User: A lone tyrosine sits among the arginines and aliphatic side chains of a mostly helical site on a Paenibacillus YheC/YheD family protein. How can I judge what suits it in a 69-residue minibinder?

Target: MLTQAGEPFDIRVLMQKNDRGRWAMTGMAARIGTPDSITSNLHGGGRAVSVLPFLKREYDPERAERLMEQLHAYSERIPPLLEARHGRLMEVGLDYGIDREARMWLLEVNSKPGRTVFRQTGEREAAVKSVENPILYARYVLGRHLRRVSP

Starting binder: MLTLDEAVAILRELARAGAARSVEADPERGRYRFAFRVESDDGESLDLVITLEPEEGDDERFAVAAYLQ

Predicted structure:
């Protein structure tokens, strides 16, 4: 939705299955487009920043903390629901909008989310996990599969 | 933090264990695609596809994409 300055933005949450095959939040980022952009994507010169400082600037500190709690709560519930309707997933990008009255909306679900956003926010742990979790998950799943295969 | 070489080594070890349907490699460009056959808890056969490629402008890093199909 729009910042106070009229820039389009969304909140990207990356959910991934980890090395134990469980959904966990890898990271989140605020993605800010240019004022003439209609899309929430970073293509076309947008930028990414850390979520909590961004929300504190765009709302007040109390609303920012509540929005963070909502981001965590919704993001924990959505991936299992998607799997129930659409089959197995291993990662999803969840794009949330927040309006000027601090109401949260799920705008888009991406089954092939990018990772470069965490390099732009400088959140090194999220950037590392975003690359490592798919590989560690593959090892987890294939370990279970190989135990089931008989000679 | 995994390097590209370490990530490829892990995935090749899994492929040698007999789980891979396909491995497509272009080492000169640093591009790899692994497709592993996996079985869901429902008994449905799926492919776990993992792709690796260099990040543009950064020879020390790589991009990963992973999905089930």
């Amino acid at each position: 939705m729009l910042t106070q300055a009229g820039e389009p933005f969304d909140i990207r949450v990356l959910m991934q299955k980890n090395d134990r095959g469980r959904w966990a939040m890898t990271g989140m980022a605020a993605r800010i487009g240019t004022p003439d952009s209609i899309t929430s994507n970073l293509h076309g010169g947008g930028r990414a920043v850390s979520v909590l400082p961004f929300l504190k600037r765009e709302y007040d500190p109390e609303r920012a903390e509540r929005l963070m709690e909502q981001l965590h709560a919704y993001s924990e519930r959505i991936p299992p629901l998607l799997e129930a309707r659409h089959g197995r997933l291993m990662e999803v990008g969840l794009d949330y909008g927040i309006d000027r009255e601090a109401r949260m909306w799920l705008l888009e679900v991406n089954s092939k989310p990018g990772r470069t956003v965490f390099r732009q926010t400088g959140e090194r742990e999220a950037a590392v996990k975003s690359v490592e979790n798919p590989i560690l998950y593959a090892r987890y799943v294939l370990g279970r599969h190989l135990r089931r295969v008989s000679p | 933090m995994l390097t590209l070489d370490e990530a490829v080594a892990i995935l090749r070890e899994l492929a040698r264990a007999g789980a891979a349907r396909s491995v497509e490699a272009d080492p000169e460009r640093g591009r790899y695609r692994f497709a592993f056959r996996v079985e869901s808890d429902d008994g449905e056969s799926l492919d776990l596809v993992i792709t690796l490629e260099p990040e543009e402008g950064d020879d020390e890093r790589f991009a990963v994409a992973a999905y089930l199909q």

Expert: By comparing each variant with the current lead, the best design so far. Every structure and effect on binding here is a computed prediction, not a measurement.

User: What happens with binder Leu2 to Pro in the opening loop and Leu14 to Arg in helix 1?

Expert: It is a predicted loss. Neither this variant nor the start docks convincingly, so contacts cannot explain it.

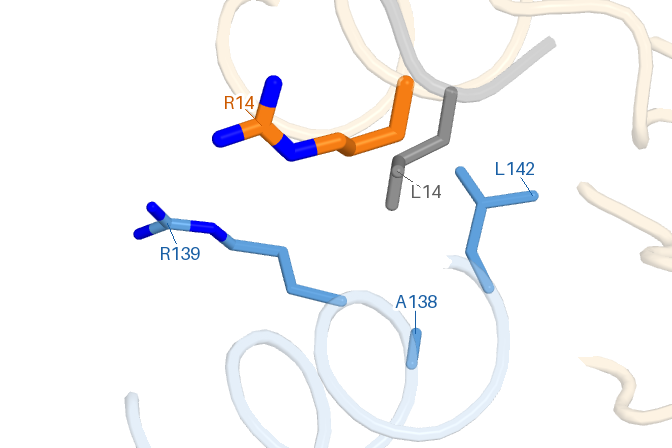
Leu14 to Arg is shown with the old side chain gray, the new one orange, and target Ala138, Arg139 and Leu142 blue. Dashes in these pictures mark polar contacts in a single prediction; the discussion ignores those that don't recur across predictions.

User: And Glu55 to Ser in a loop, with Ala66 to Leu in strand 4?

Expert: Predicted binding is about the same. Removing a charge and adding hydrophobic bulk leaves the placement uncertain.

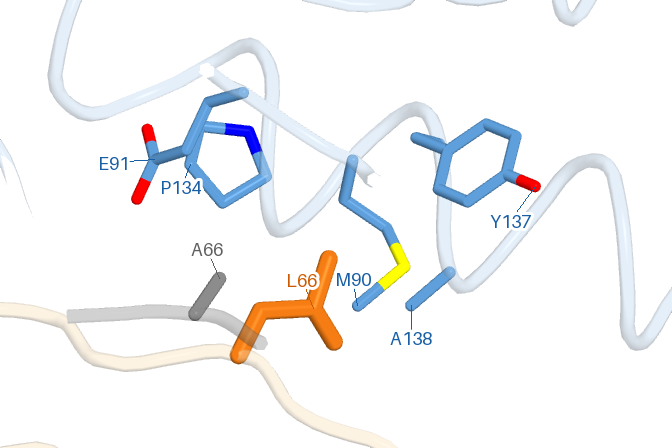
Ala66 to Leu appears with target Met90, Pro134 and Tyr137.

User: What about the loop substitutions Ala19 to Gly and Arg61 to Lys, plus Leu46 to Tyr in strand 3?

Expert: The prediction hardly moves, and no reliable binding mode emerges.

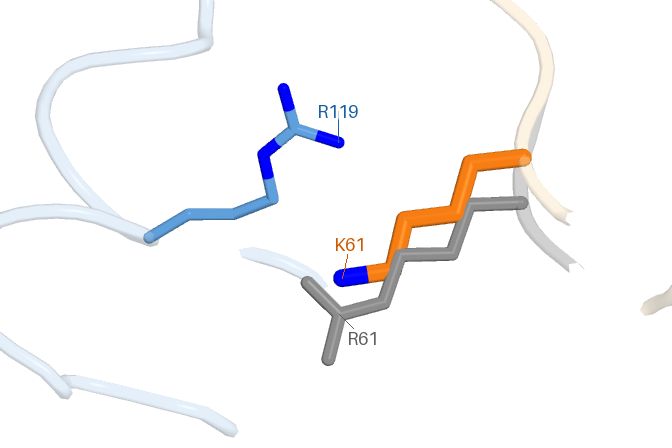
Arg61 to Lys appears with target Arg119.

User: Met1 to Glu at the terminus, Val38 to Thr in strand 2 and Phe62 to Asp in strand 4?

Expert: No real change is predicted. These positions become more polar, and the docking stays unresolved.

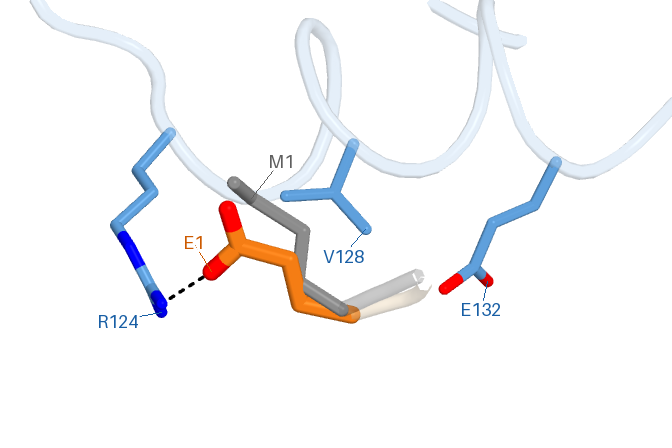
Met1 to Glu appears with target Arg124, Val128 and Glu132.

User: Suppose Glu55 to Ser comes with Arg61 to His?

Expert: Predicted binding stays level. Replacing these charged loop residues does not settle where the binder sits.

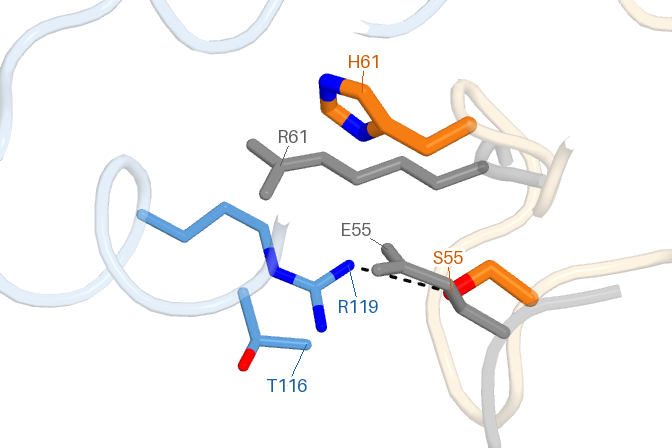
Glu55 to Ser and Arg61 to His appear with target Thr116 and Arg119.

User: Leu2 to Glu, with Leu68 to Arg in strand 4?

Expert: The pair is predicted to be roughly neutral. With charges replacing the leucines, there is still no dependable interface.

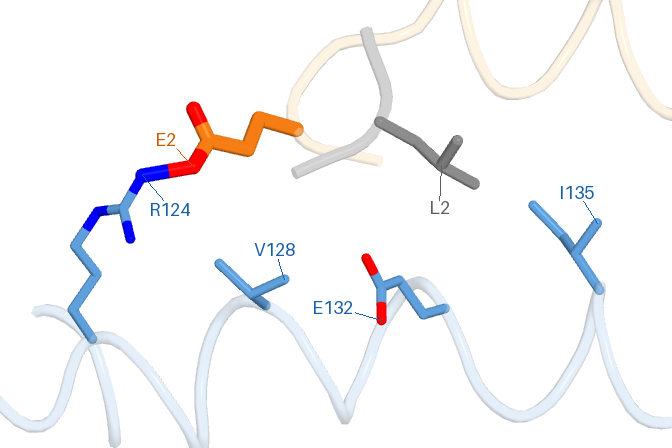
Leu2 to Glu appears with target Val128, Glu132 and Ile135.

User: Leu2 to Lys, with Ile50 to Ser in strand 3?

Expert: This variant is predicted to bind worse, with no trustworthy contacts to say why. The start remains the current lead.

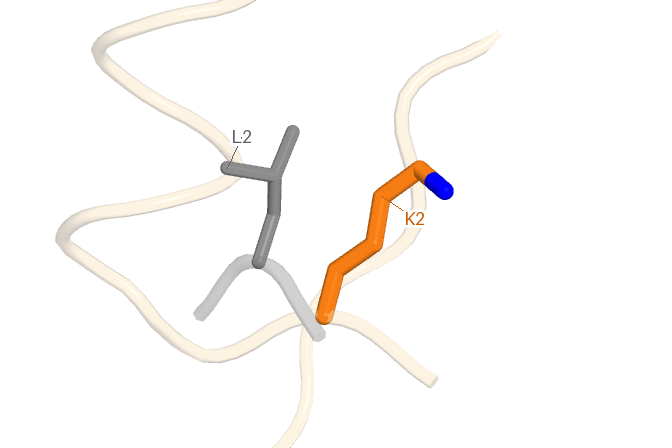
Leu2 to Lys is shown with the old binder laid onto the new pose and no target residue nearby.

User: What does Leu68 to Phe do?

Expert: It gives a large predicted gain and becomes the current lead. The previously unplaced binder now has a defined position, with Phe68 against target Arg88, Leu89, Met90 and Tyr137. A broad aromatic ring plausibly fits this patch better than leucine or the charged arginine tried earlier.

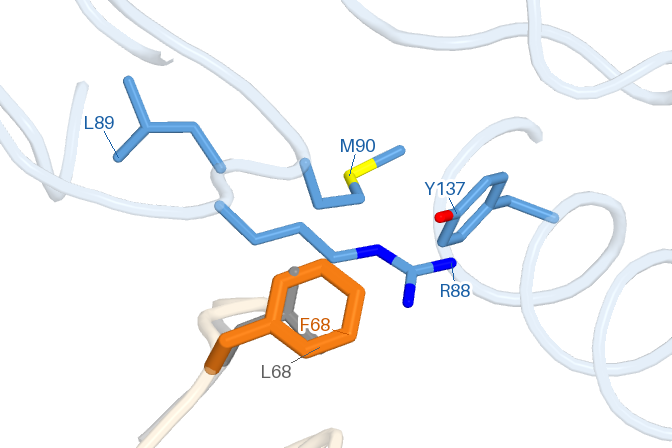
Leu68 to Phe appears with target Arg88, Leu89, Met90 and Tyr137.

User: Arg37 to Leu in strand 2, with Tyr67 to Asp in strand 4?

Expert: The predicted loss is large. Binder position 37 only grazes target Leu142 either way, but Tyr67 rests against target Lys112, whereas Asp67 holds no lasting contact. Aspartate may be too short to exploit the opposite charge, though neither substitution is isolated.

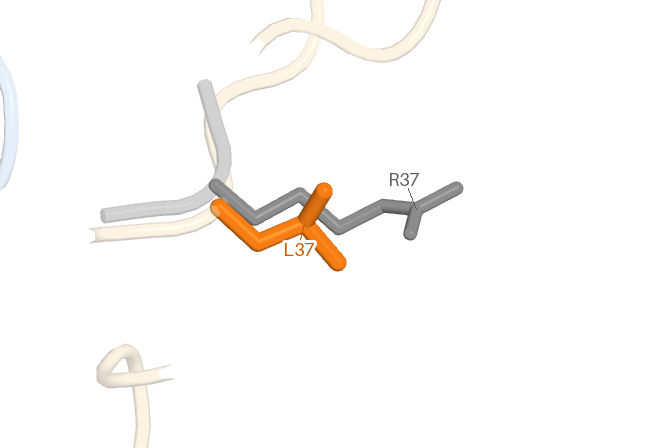
Arg37 to Leu is shown with no target residue close enough to draw.

User: Ala19 to Leu by itself?

Expert: It is predicted to bind worse. Alanine touches target Leu142, and leucine also reaches Leu146. Binder Met1 gains a backbone hydrogen bond to target Glu132, and binder Ile10 meets target Arg139. These added contacts do not explain the loss.

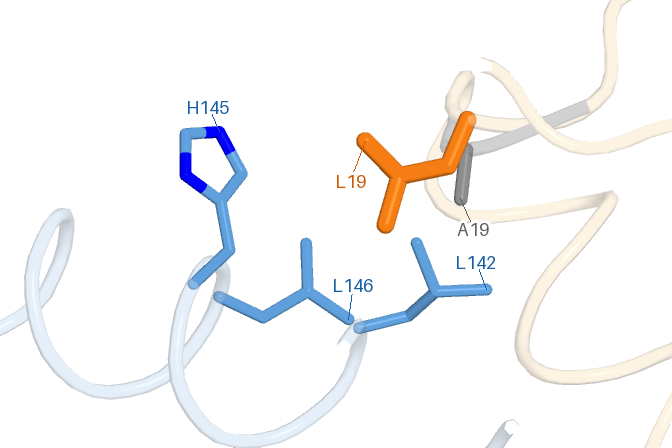
Ala19 to Leu appears with target Leu142, His145 and Leu146.

User: And Ala19 to Leu together with Met1 to Gly and Leu14 to Tyr?

Expert: That is a predicted gain, and all three join the current lead. Tyr14 keeps leucine's contacts with target Arg139 and Leu142 but trades Ala138 for Gly143, whose missing side chain may leave room for a ring. Binder Leu19 extends from target Leu142 to His145 and Leu146, while Gly1 only brushes target Val128, where methionine rested, and Glu132. Some contacts disappear, including binder Ala66's backbone hydrogen bond to target Glu91. Since Leu19 alone is unfavorable, any benefit from it seems to depend on its partners.

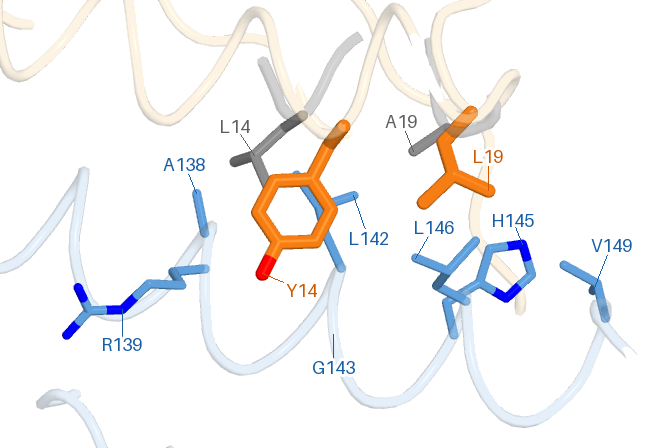
Leu14 to Tyr and Ala19 to Leu appear with target Arg139, Leu142, Gly143, His145 and Leu146.

User: How about Arg61 to Glu, Tyr67 to Glu and Phe68 to Ser?

Expert: Together they bring a predicted loss. Glu61 replaces a like-charge encounter with target Arg119 by a salt bridge, and Glu67 bridges to target Lys112, where tyrosine lay. Ser68 hydrogen bonds to the backbone of target Arg88 and Leu89 and touches Met90, but loses Tyr137. The new polar contacts may not repay the loss of both rings, since burying polar groups means stripping away water.

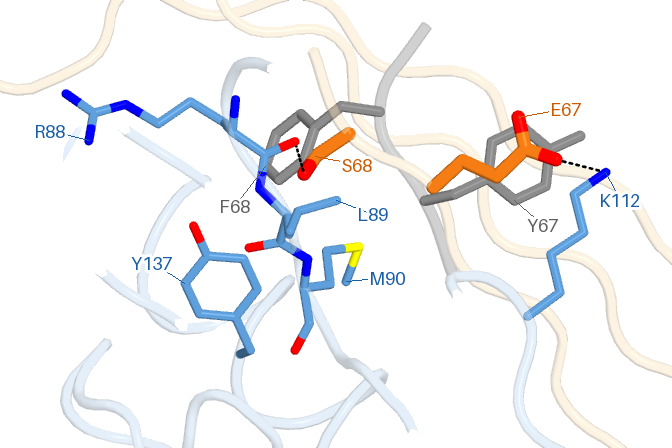
Phe68 to Ser and Tyr67 to Glu appear with target Arg88, Leu89, Met90, Lys112 and Tyr137.

User: What if the only substitution is Tyr14 to Leu?

Expert: The variant is predicted to bind far worse. Leucine returns from target Gly143 to Ala138. Although some earlier contacts recover, binder Leu2 loses its backbone hydrogen bond to target Glu132, and binder Ala7 and Ile10 part from target Ile135 and Arg139, respectively. This isolates Tyr14 as important in the current lead, perhaps because it seats all of helix 1.

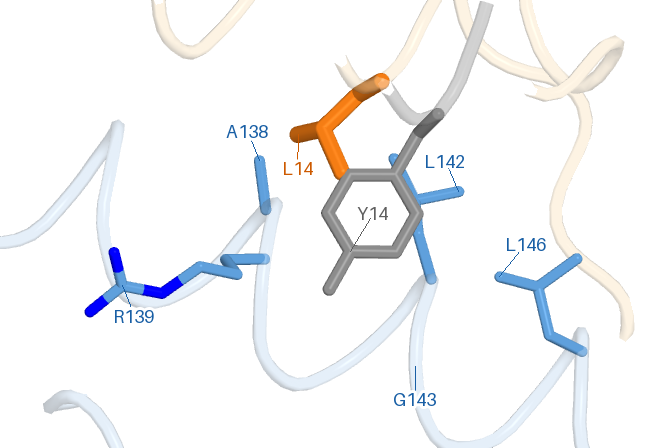
Tyr14 to Leu appears with target Ala138, Arg139, Leu142 and Gly143.

User: Leu11 to Phe in helix 1, with Phe62 to Tyr and Phe68 to Ala?

Expert: Predicted binding is essentially unchanged, so the current lead stands. Ala68 only skims target Arg88 and Met90, giving up Leu89 and Tyr137. However, Phe11 presses on target Ile135 and Ala138, which leucine scarcely reached, and on Leu142, while Tyr62 adds target Ile135 to Val131. These contacts and new salt bridges elsewhere may offset the missing ring.

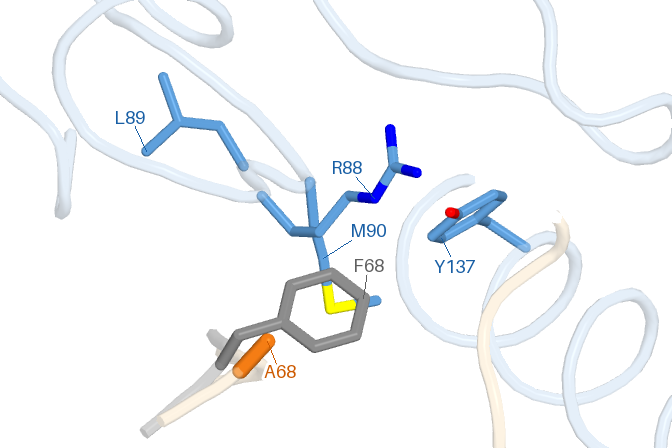
Phe68 to Ala appears with target Arg88, Leu89, Met90 and Tyr137.

User: Val38 to Ile in strand 2, with Ala65 to Glu in strand 4?

Expert: This pair is predicted to bind better and enters the current lead. Binder position 38 shifts from target Val141 to His145, and Glu65 forms a salt bridge with target Lys112 where alanine had no stable contact. Binder Leu48 also gains target Met90 and Leu142. Pairing with the lysine while keeping binder Tyr67 may help, but the substitutions share the credit.

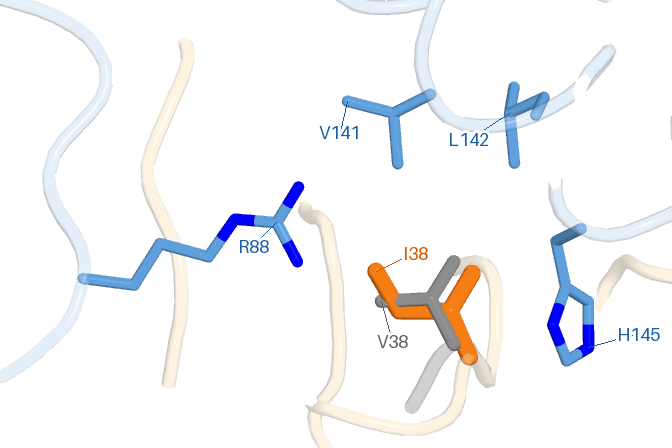
Val38 to Ile appears with target Val141, Leu142 and His145.

User: Leu2 to Pro and Leu46 to Tyr, with Phe36 to Thr in strand 2?

Expert: A large loss is predicted, and the binder no longer docks reliably. In the current lead, Leu2 lies against target Glu132 and Ile135, Phe36 against target Leu142, and Leu46 against target Arg88. Proline lacks an amide hydrogen and could disrupt the backbone bond to Glu132, while threonine offers less nonpolar surface, but the causes cannot be separated.

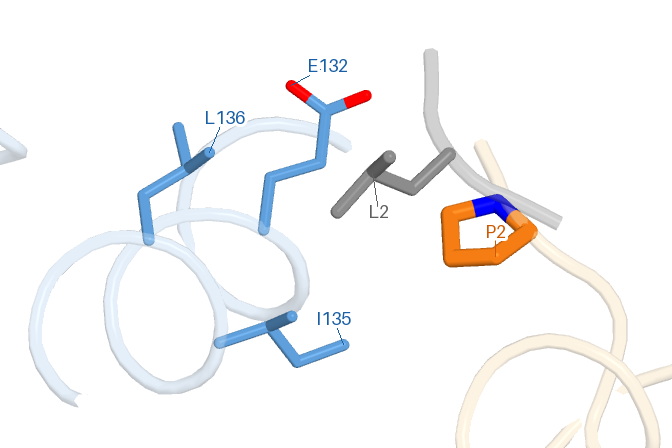
Leu2 to Pro appears with target Glu132, Ile135 and Leu136.

User: Glu28 to Ala, in a loop?

Expert: It makes little predicted difference. Neither side chain engages the target consistently.

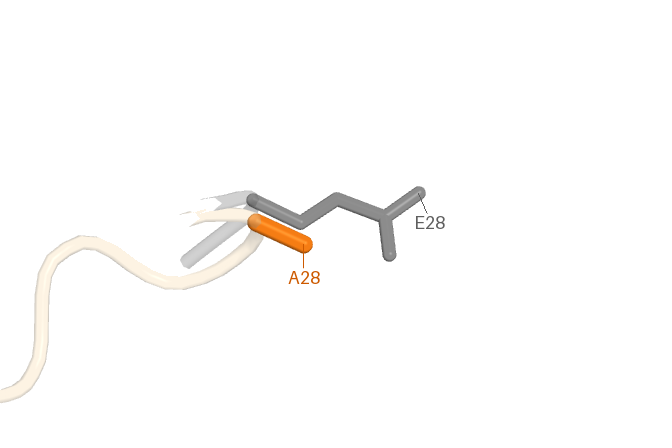
Glu28 to Ala is shown with no target residue nearby.

User: Asp5 to Asn and Glu6 to Asp, in helix 1?

Expert: Binding is predicted to stay much the same, so neither is kept. Both positions lack persistent target contacts before and after.

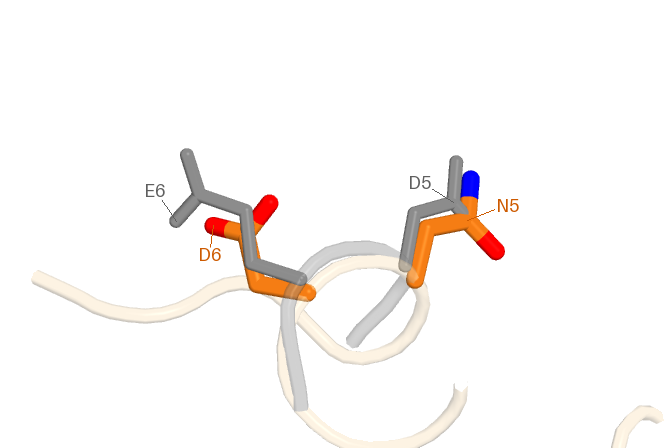
Asp5 to Asn and Glu6 to Asp are shown with no target residue nearby.

User: Which design comes out best?

Expert: The one carrying Met1 to Gly, Leu14 to Tyr, Ala19 to Leu, Val38 to Ile, Ala65 to Glu and Leu68 to Phe. It is predicted to bind far better than the start, with a confidently modelled interface.

Final binder: GLTLDEAVAILREYARAGLARSVEADPERGRYRFAFRIESDDGESLDLVITLEPEEGDDERFAVEAYFQ

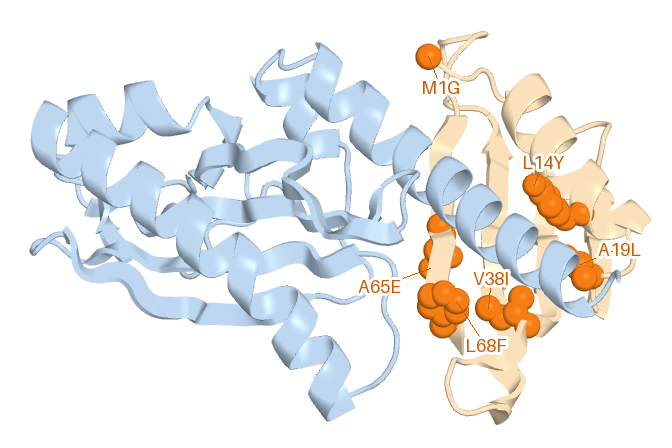
The final complex shows the target pale blue, the binder pale orange and the substituted side chains as orange spheres.

User: What does this target want from a binder?

Expert: The predictions most clearly favor aromatic rings: phenylalanine at binder position 68 against target Arg88, Leu89, Met90 and Tyr137, and tyrosine at 14 against target Arg139, Leu142, Gly143 and Leu146. Around them, hydrophobic binder residues at 2, 7, 10, 19, 36, 38, 48, 62 and 64 cover the target's helical surface from Val131 to Leu146, though their individual worth is less certain. Binder Glu39, Glu55 and Glu65 complement target Arg148, Arg119 and Lys112, respectively, with binder Tyr67 also lying against that lysine.

The predictions disfavor leucine at binder position 14, enlarging Ala19 to leucine on its own, and the combinations that replace the rings at 36, 67 or 68 with smaller polar side chains. They favor adding charge pairs while keeping the aromatic contacts intact.